Scientist: The target is an archaeal MalT-like TPR region domain-containing protein: MPDDEKMSLNEFHKKMAIKTNGGVWSVLDKDAPSEEELGQALEMAHTSLYHWRQIGKPINIARGEYMISRVYSHMGKGDDALFYAERTLKLTEEAEDKADFDMGFAYEVLAKAYVAKGDKRNCKKYKEMAQKIIDTLGEEDKKIAQGELDKVKC

The starting minibinder is: MMSMDEIVEAGLDLEEIVEEARVALARINELEEQLEEQYDSDDPDEDEIEELEEELDEAQKVLMFLFKLADWRFNVLGFAEEFLESQ

The two are predicted to dock like this:
């Protein structure tokens, strides 16, 4: 490549992390993604996290684990979804750079994992915990987070 | 300028979010100019000022919403700062 058009390794990691994260959403936004499409989303979610681990901050890592858990929930793989949801919560609690909404999404993805496991009691528990966080958010954050939490049907 | 509801339903990618943010910022600048003209006027129109202030508030909320959406959906830190510096 010409020197004035070279992309630094760090820039490459960031671009790939963002691009693959967006690719996951392209699949998850579908009403009924196929098993093959969900498998591709899982690959993209892991790829995104790989790139964040190279250059990302603590909250980038937590949000990467969040996406993996979310894909497993859509696949109906409750045990795997829960494993990554628990990692998401721990990393989000520890991340000093988290946004106000991040704890709400950590609880939301836990509730979503418990839907996939068929565990209504824990689903309701974590949905309630997510709601408490969301109730404290500003209007713009609340609109995003409440929209996602409302999709969790325990 | 898209509303918050339209933005949610559109499923915008990051490039589309950047473009909508440019649209919202341009609207904010336009409204601020119109409000400055009213505030400097010898005969301000209070009904128009109220309408302009409501429109400015909405445009500001839309811009903030786009910033928050980019942060969350695309795992981007500092999107607002990078966007504003590029303008």
């Amino acid at each position: 490549m010409p020197d004035d058009e070279k992309m630094s390794l760090n820039e490459f990691h960031k671009k790939m992390a963002i691009k693959t994260n967006g690719g996951v959403w392209s699949v998850l936004d579908k009403d009924a993604p196929s098993e093959e499409e969900l498998g591709q989303a899982l690959e993209m979610a892991h790829t995104s996290l790989y790139h964040w681990r190279q250059i990302g901050k603590p909250i980038n890592i937590a949000r990467g684990e969040y996406m993996i858990s979310r894909v497993y929930s859509h696949m109906g793989k409750g045990d795997d979804a829960l494993f990554y949801a628990e990692r998401t919560l721990k990393l989000t609690e520890e991340a000093e750079d988290k946004a106000d909404f991040d704890m709400g999404f950590a609880y939301e993805v836990l509730a979503k994992a418990y839907v996939a496991k068929g565990d209504k009691r824990n689903c309701k528990k974590y949905k309630e915990m997510a709601q408490k966080i969301i109730d404290t958010l500003g209007e713009e954050d609340k609109k995003i987070a409440q929209g996602e939490l409302d999709k969790v049907k325990c | 300028m898209m509303s918050m509801d339209e933005i949610v339903e559109a499923g915008l990618d990051l490039e589309e979010i950047v473009e909508e943010a440019r649209v919202a910022l341009a609207r904010i600048n336009e409204l601020e100019e119109q409000l400055e003209e009213q505030y400097d006027s010898d005969d301000p129109d209070e009904d128009e000022i109220e309408e302009l202030e409501e429109e400015l508030d909405e445009a500001q909320k839309v811009l903030m919403f786009l910033f928050k959406l980019a942060d969350w959906r695309f795992n981007v830190l500092g999107f607002a700062e990078e966007f504003l510096e590029s303008q």

How does it sit?

Colleague: All structures and outcomes here are predicted, not measured. The binder's third helix lies along target Glu139 to Ile144, with its Trp72 among target Trp25, Phe101 and Phe105. The following loop meets target Asn60, and helices one and four add salt bridges.

Scientist: What does a step with D5N, K68Y and L77E do?

Colleague: It greatly underperforms the start in silico. Tyr68 gains hydrophobic neighbours, but salt bridges to target Lys143 and Asp141 disappear. In the loop, Glu77 pairs with target Lys57 while approaching target Asp97, a possible repulsion.

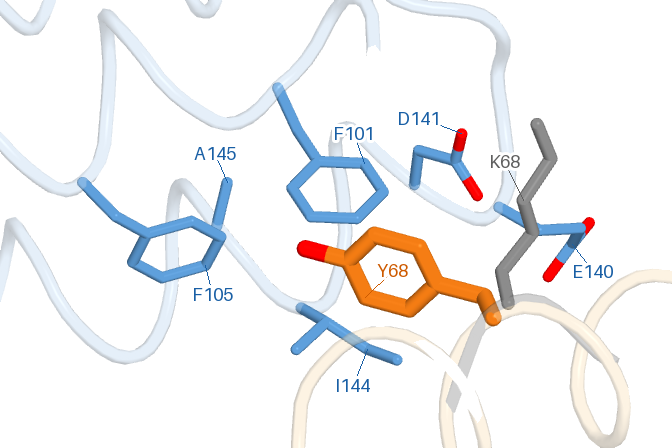
K68Y near target Phe101, Phe105 and Asp141, with the old side chain gray, the new orange and target residues blue. The close-ups each come from a single predicted structure, whose polar contacts are dashed; the discussion ignores those that don't recur across predictions.

Scientist: And V8I, K68Q and L69Y?

Colleague: They roughly match the start, which stays. Ile8 in helix one reaches target Lys143, perhaps offsetting Lys68's lost salt bridge. Tyr69 touches target Ile144, as leucine does.

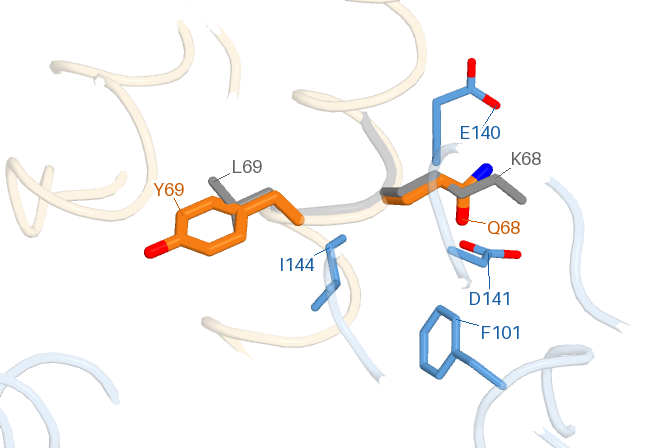
K68Q and L69Y beside target Asp141 and Ile144.

Scientist: How about L14F, L69I and E82Q?

Colleague: That underperforms in silico. Phe14 in helix two meets target Ile18 and Ile69 retains target Ile144, but position 82's salt bridge to target Lys14 becomes a hydrogen bond, which is expected to be weaker.

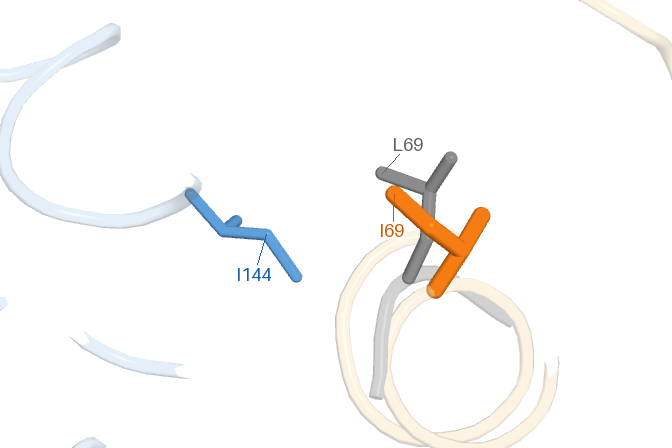
L69I beside target Ile144.

Scientist: What about M64I and D71N, in helix three?

Colleague: The pair outperforms the start in silico and becomes the running best. Ile64 still touches target Glu140, while Asn71 adds a hydrogen bond to target Arg63 alongside the backbone one. Either edit could be responsible.

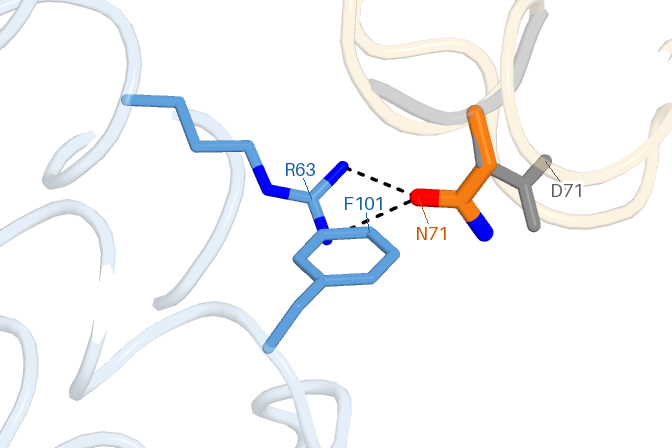
D71N with target Arg63 and Phe101.

Scientist: From there, K68Q, F74Y and L77F?

Colleague: In silico, they underperform. Gln68 reduces the salt bridge with target Asp141 to a hydrogen bond, and Tyr74 stays against target Gly22. Phe77 leaves leucine's site at target Lys57, Ile59 and Asn60 for Lys14, Trp52 and Ile55, perhaps because of its bulk.

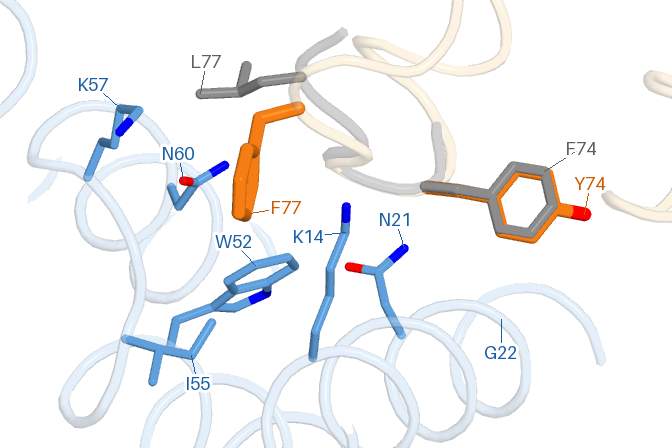
L77F and F74Y among target Lys14, Gly22 and Trp52.

Scientist: What follows from D5Y, F65M and K68I?

Colleague: About a tie, so the running best stands. Met65 keeps phenylalanine's partners. Salt bridges to target Lys143 and Asp141 go, but Ile68's new contacts with target Phe101 and Ile144 may compensate.

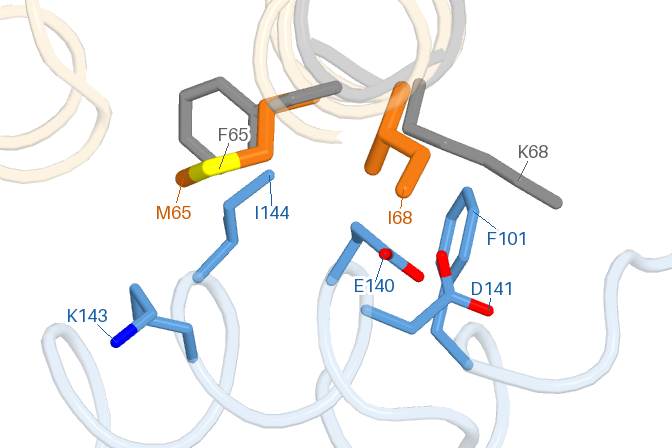
K68I and F65M near target Phe101, Asp141 and Ile144.

Scientist: And G11I with F74S?

Colleague: This step underperforms heavily in silico, and the binder cannot be placed reliably. Serine removes the ring covering target Gly22, while isoleucine may strain a binder loop near target Asp29. Either explanation is conjecture.

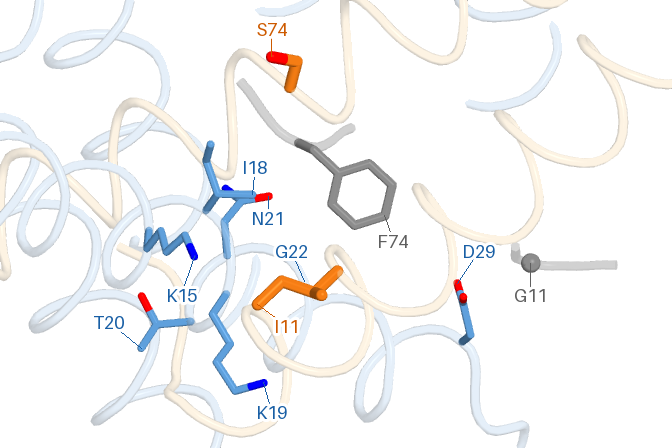
F74S and G11I laid onto the earlier pose, near target Ile18, Gly22 and Asp29.

Scientist: How do I7V, I64M and N71D fare?

Colleague: They underperform in silico. Position 7 has no stable target contact either way, Met64 still meets target Glu140, and Asp71 loses the extra hydrogen bond to target Arg63. This supports the earlier pair without separating its members.

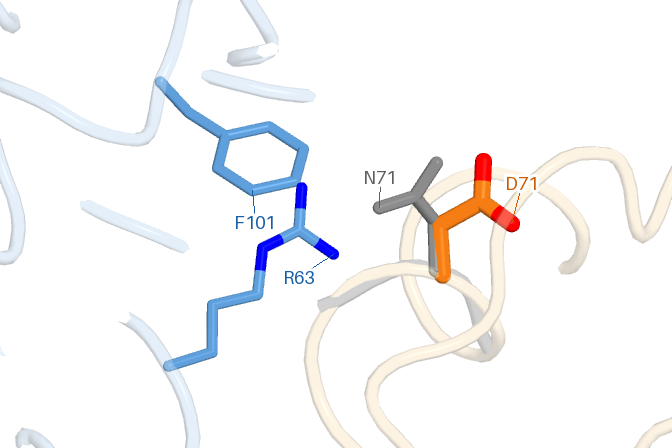
N71D with target Arg63 and Phe101.

Scientist: What of K61E, F65M and L69E?

Colleague: They underperform by a wide margin in silico, leaving the pose uncertain. Plausibly, Glu61 repels lysine's former partner, target Glu139, and Glu69 puts charge against hydrophobic target Ile144.

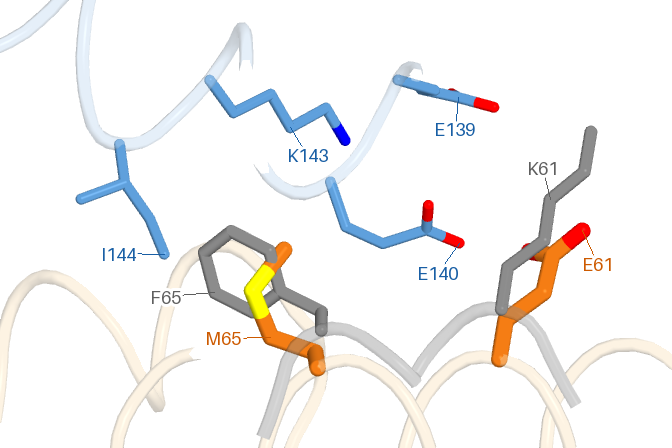
F65M and K61E near target Glu139, Glu140 and Ile144.

Scientist: And G11M with N75K?

Colleague: The variant greatly underperforms in silico, with no dependable placement. Asn75 hydrogen-bonds to target Asn60 beside Trp52 and Arg63, where a long, positive lysine probably fits poorly. Losing the flexible Gly11 may also matter.

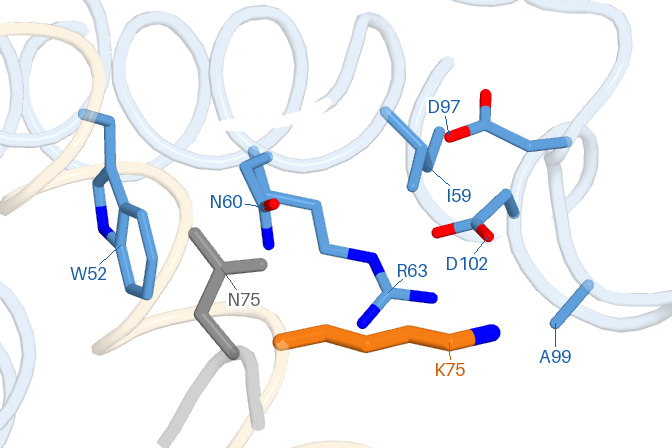
N75K laid onto the earlier pose, among target Trp52, Asn60 and Arg63.

Scientist: What do D5M and L69V do?

Colleague: They underperform in silico. Met5 cannot form the salt bridge to target Lys143. Val69 still touches target Ile144, though a shorter, beta-branched residue may suit this helix less.

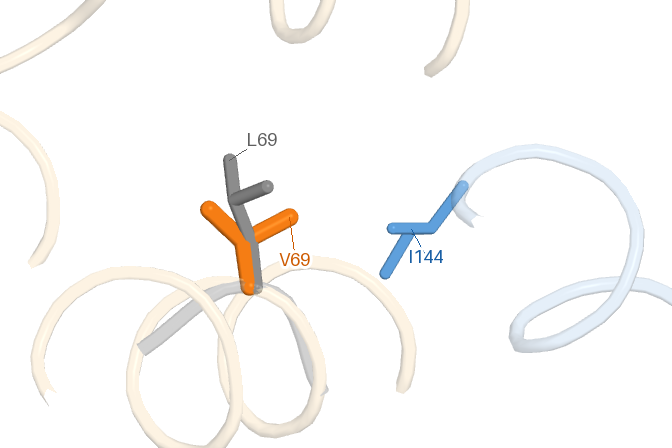
L69V beside target Ile144.

Scientist: How about A70E, N71D and L77K?

Colleague: In silico, that underperforms severely, although Asp71 forms a salt bridge with target Arg63. Position 70 remains out of contact, Lys77 loses leucine's packing, and the binder's Glu82 parts from target Lys14.

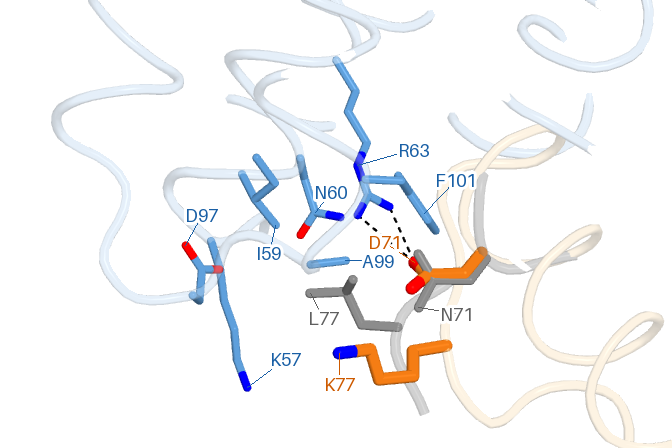
N71D and L77K near target Lys57, Ile59 and Arg63.

Scientist: And F74M with E82V?

Colleague: They greatly underperform in silico. Met74 shifts from target Gly22 to Ile18, Val82 gives up target Lys14, and Asn71's hydrogen bonds to target Arg63 vanish, suggesting a wider disturbance.

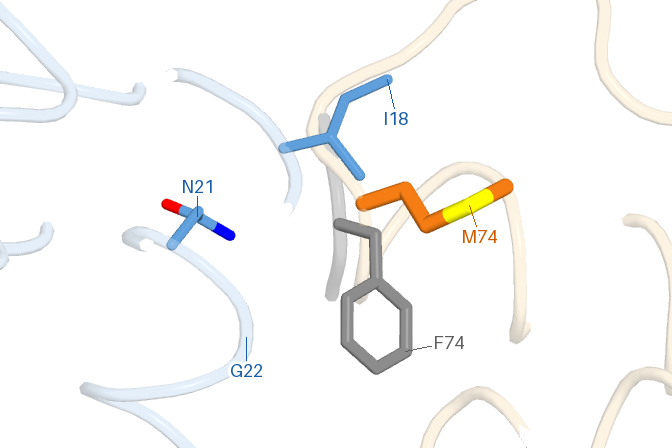
F74M near target Ile18, Asn21 and Gly22.

Scientist: What happens with K61E and L77K?

Colleague: This step underperforms in silico. Glu61 turns a salt bridge with target Glu139 into a like-charge encounter. Lys77 exchanges leucine's packing for a hydrogen bond to target Asp97's backbone.

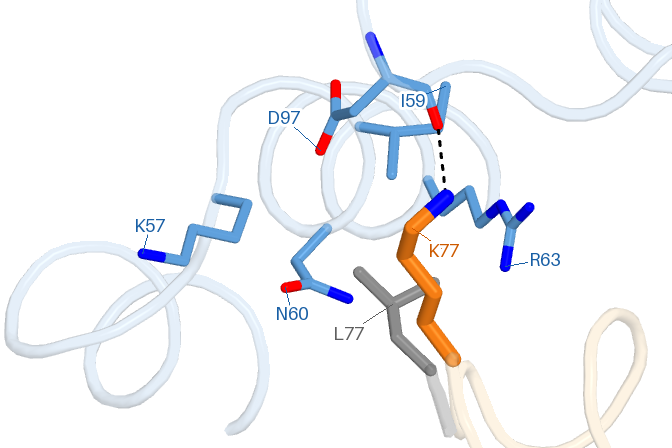
L77K near target Lys57, Ile59 and Asp97.

Scientist: And V8I, F65L and N71E?

Colleague: Together they outperform the running best in silico and are kept. Ile8 reaches target Lys143 and Ile144, which valine does not steadily touch. Leu65 retains target Glu140 and Ile144 but releases Lys143. Glu71 keeps only the backbone bond to target Arg63, and the binder's Trp72 gains a hydrogen bond to target Tyr66. Improved packing is plausible, but no edit is isolated.

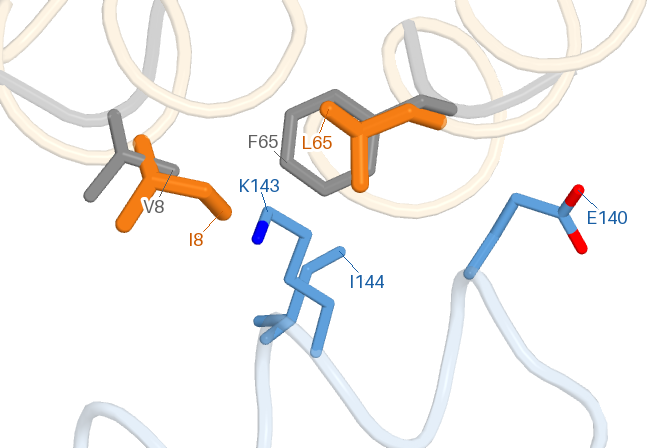
F65L and V8I beside target Glu140, Lys143 and Ile144.

Scientist: Which design is best overall?

Colleague: That one, which greatly outperforms the start in silico. It carries V8I, M64I, F65L and D71E: MMSMDEIIEAGLDLEEIVEEARVALARINELEEQLEEQYDSDDPDEDEIEELEEELDEAQKVLILLFKLAEWRFNVLGFAEEFLESQ

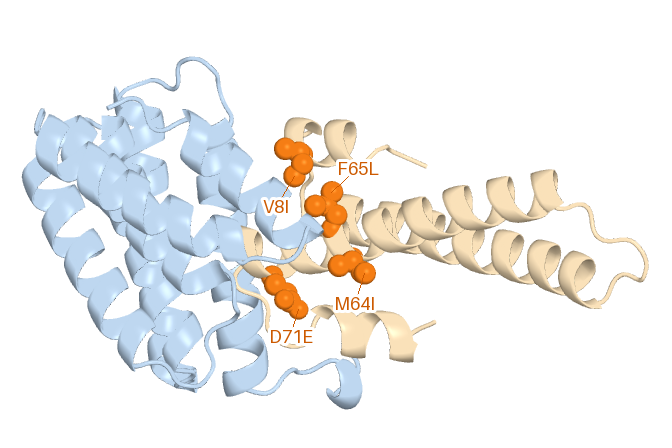
The final complex, target pale blue and binder pale orange, with side chains changed by V8I, M64I, F65L and D71E as orange spheres.

Scientist: So what does this target want?

Colleague: The predictions favor aliphatic binder residues at 8, 64, 65 and 69 against target Glu140, Lys143 and Ile144. They retain Phe74 over target Gly22, Asn75 bonded to target Asn60, Leu77 against target Ile59, and the never-edited Trp72 and Arg73 at target Trp25. Around these, they favor complementary charges: binder Asp5, Lys61, Lys68 and Glu82 facing target Lys143, Glu139, Asp141 and Lys14, respectively. The bridges from 5 and 68 seem tradable for packing, and position 71 accepts asparagine or glutamate.

Because the edits come in groups, individual blame is uncertain, but the predictions argue against charge at 69 or 77, an acid at 61, and replacing the binder's Gly11, Phe74, Asn75 or Glu82.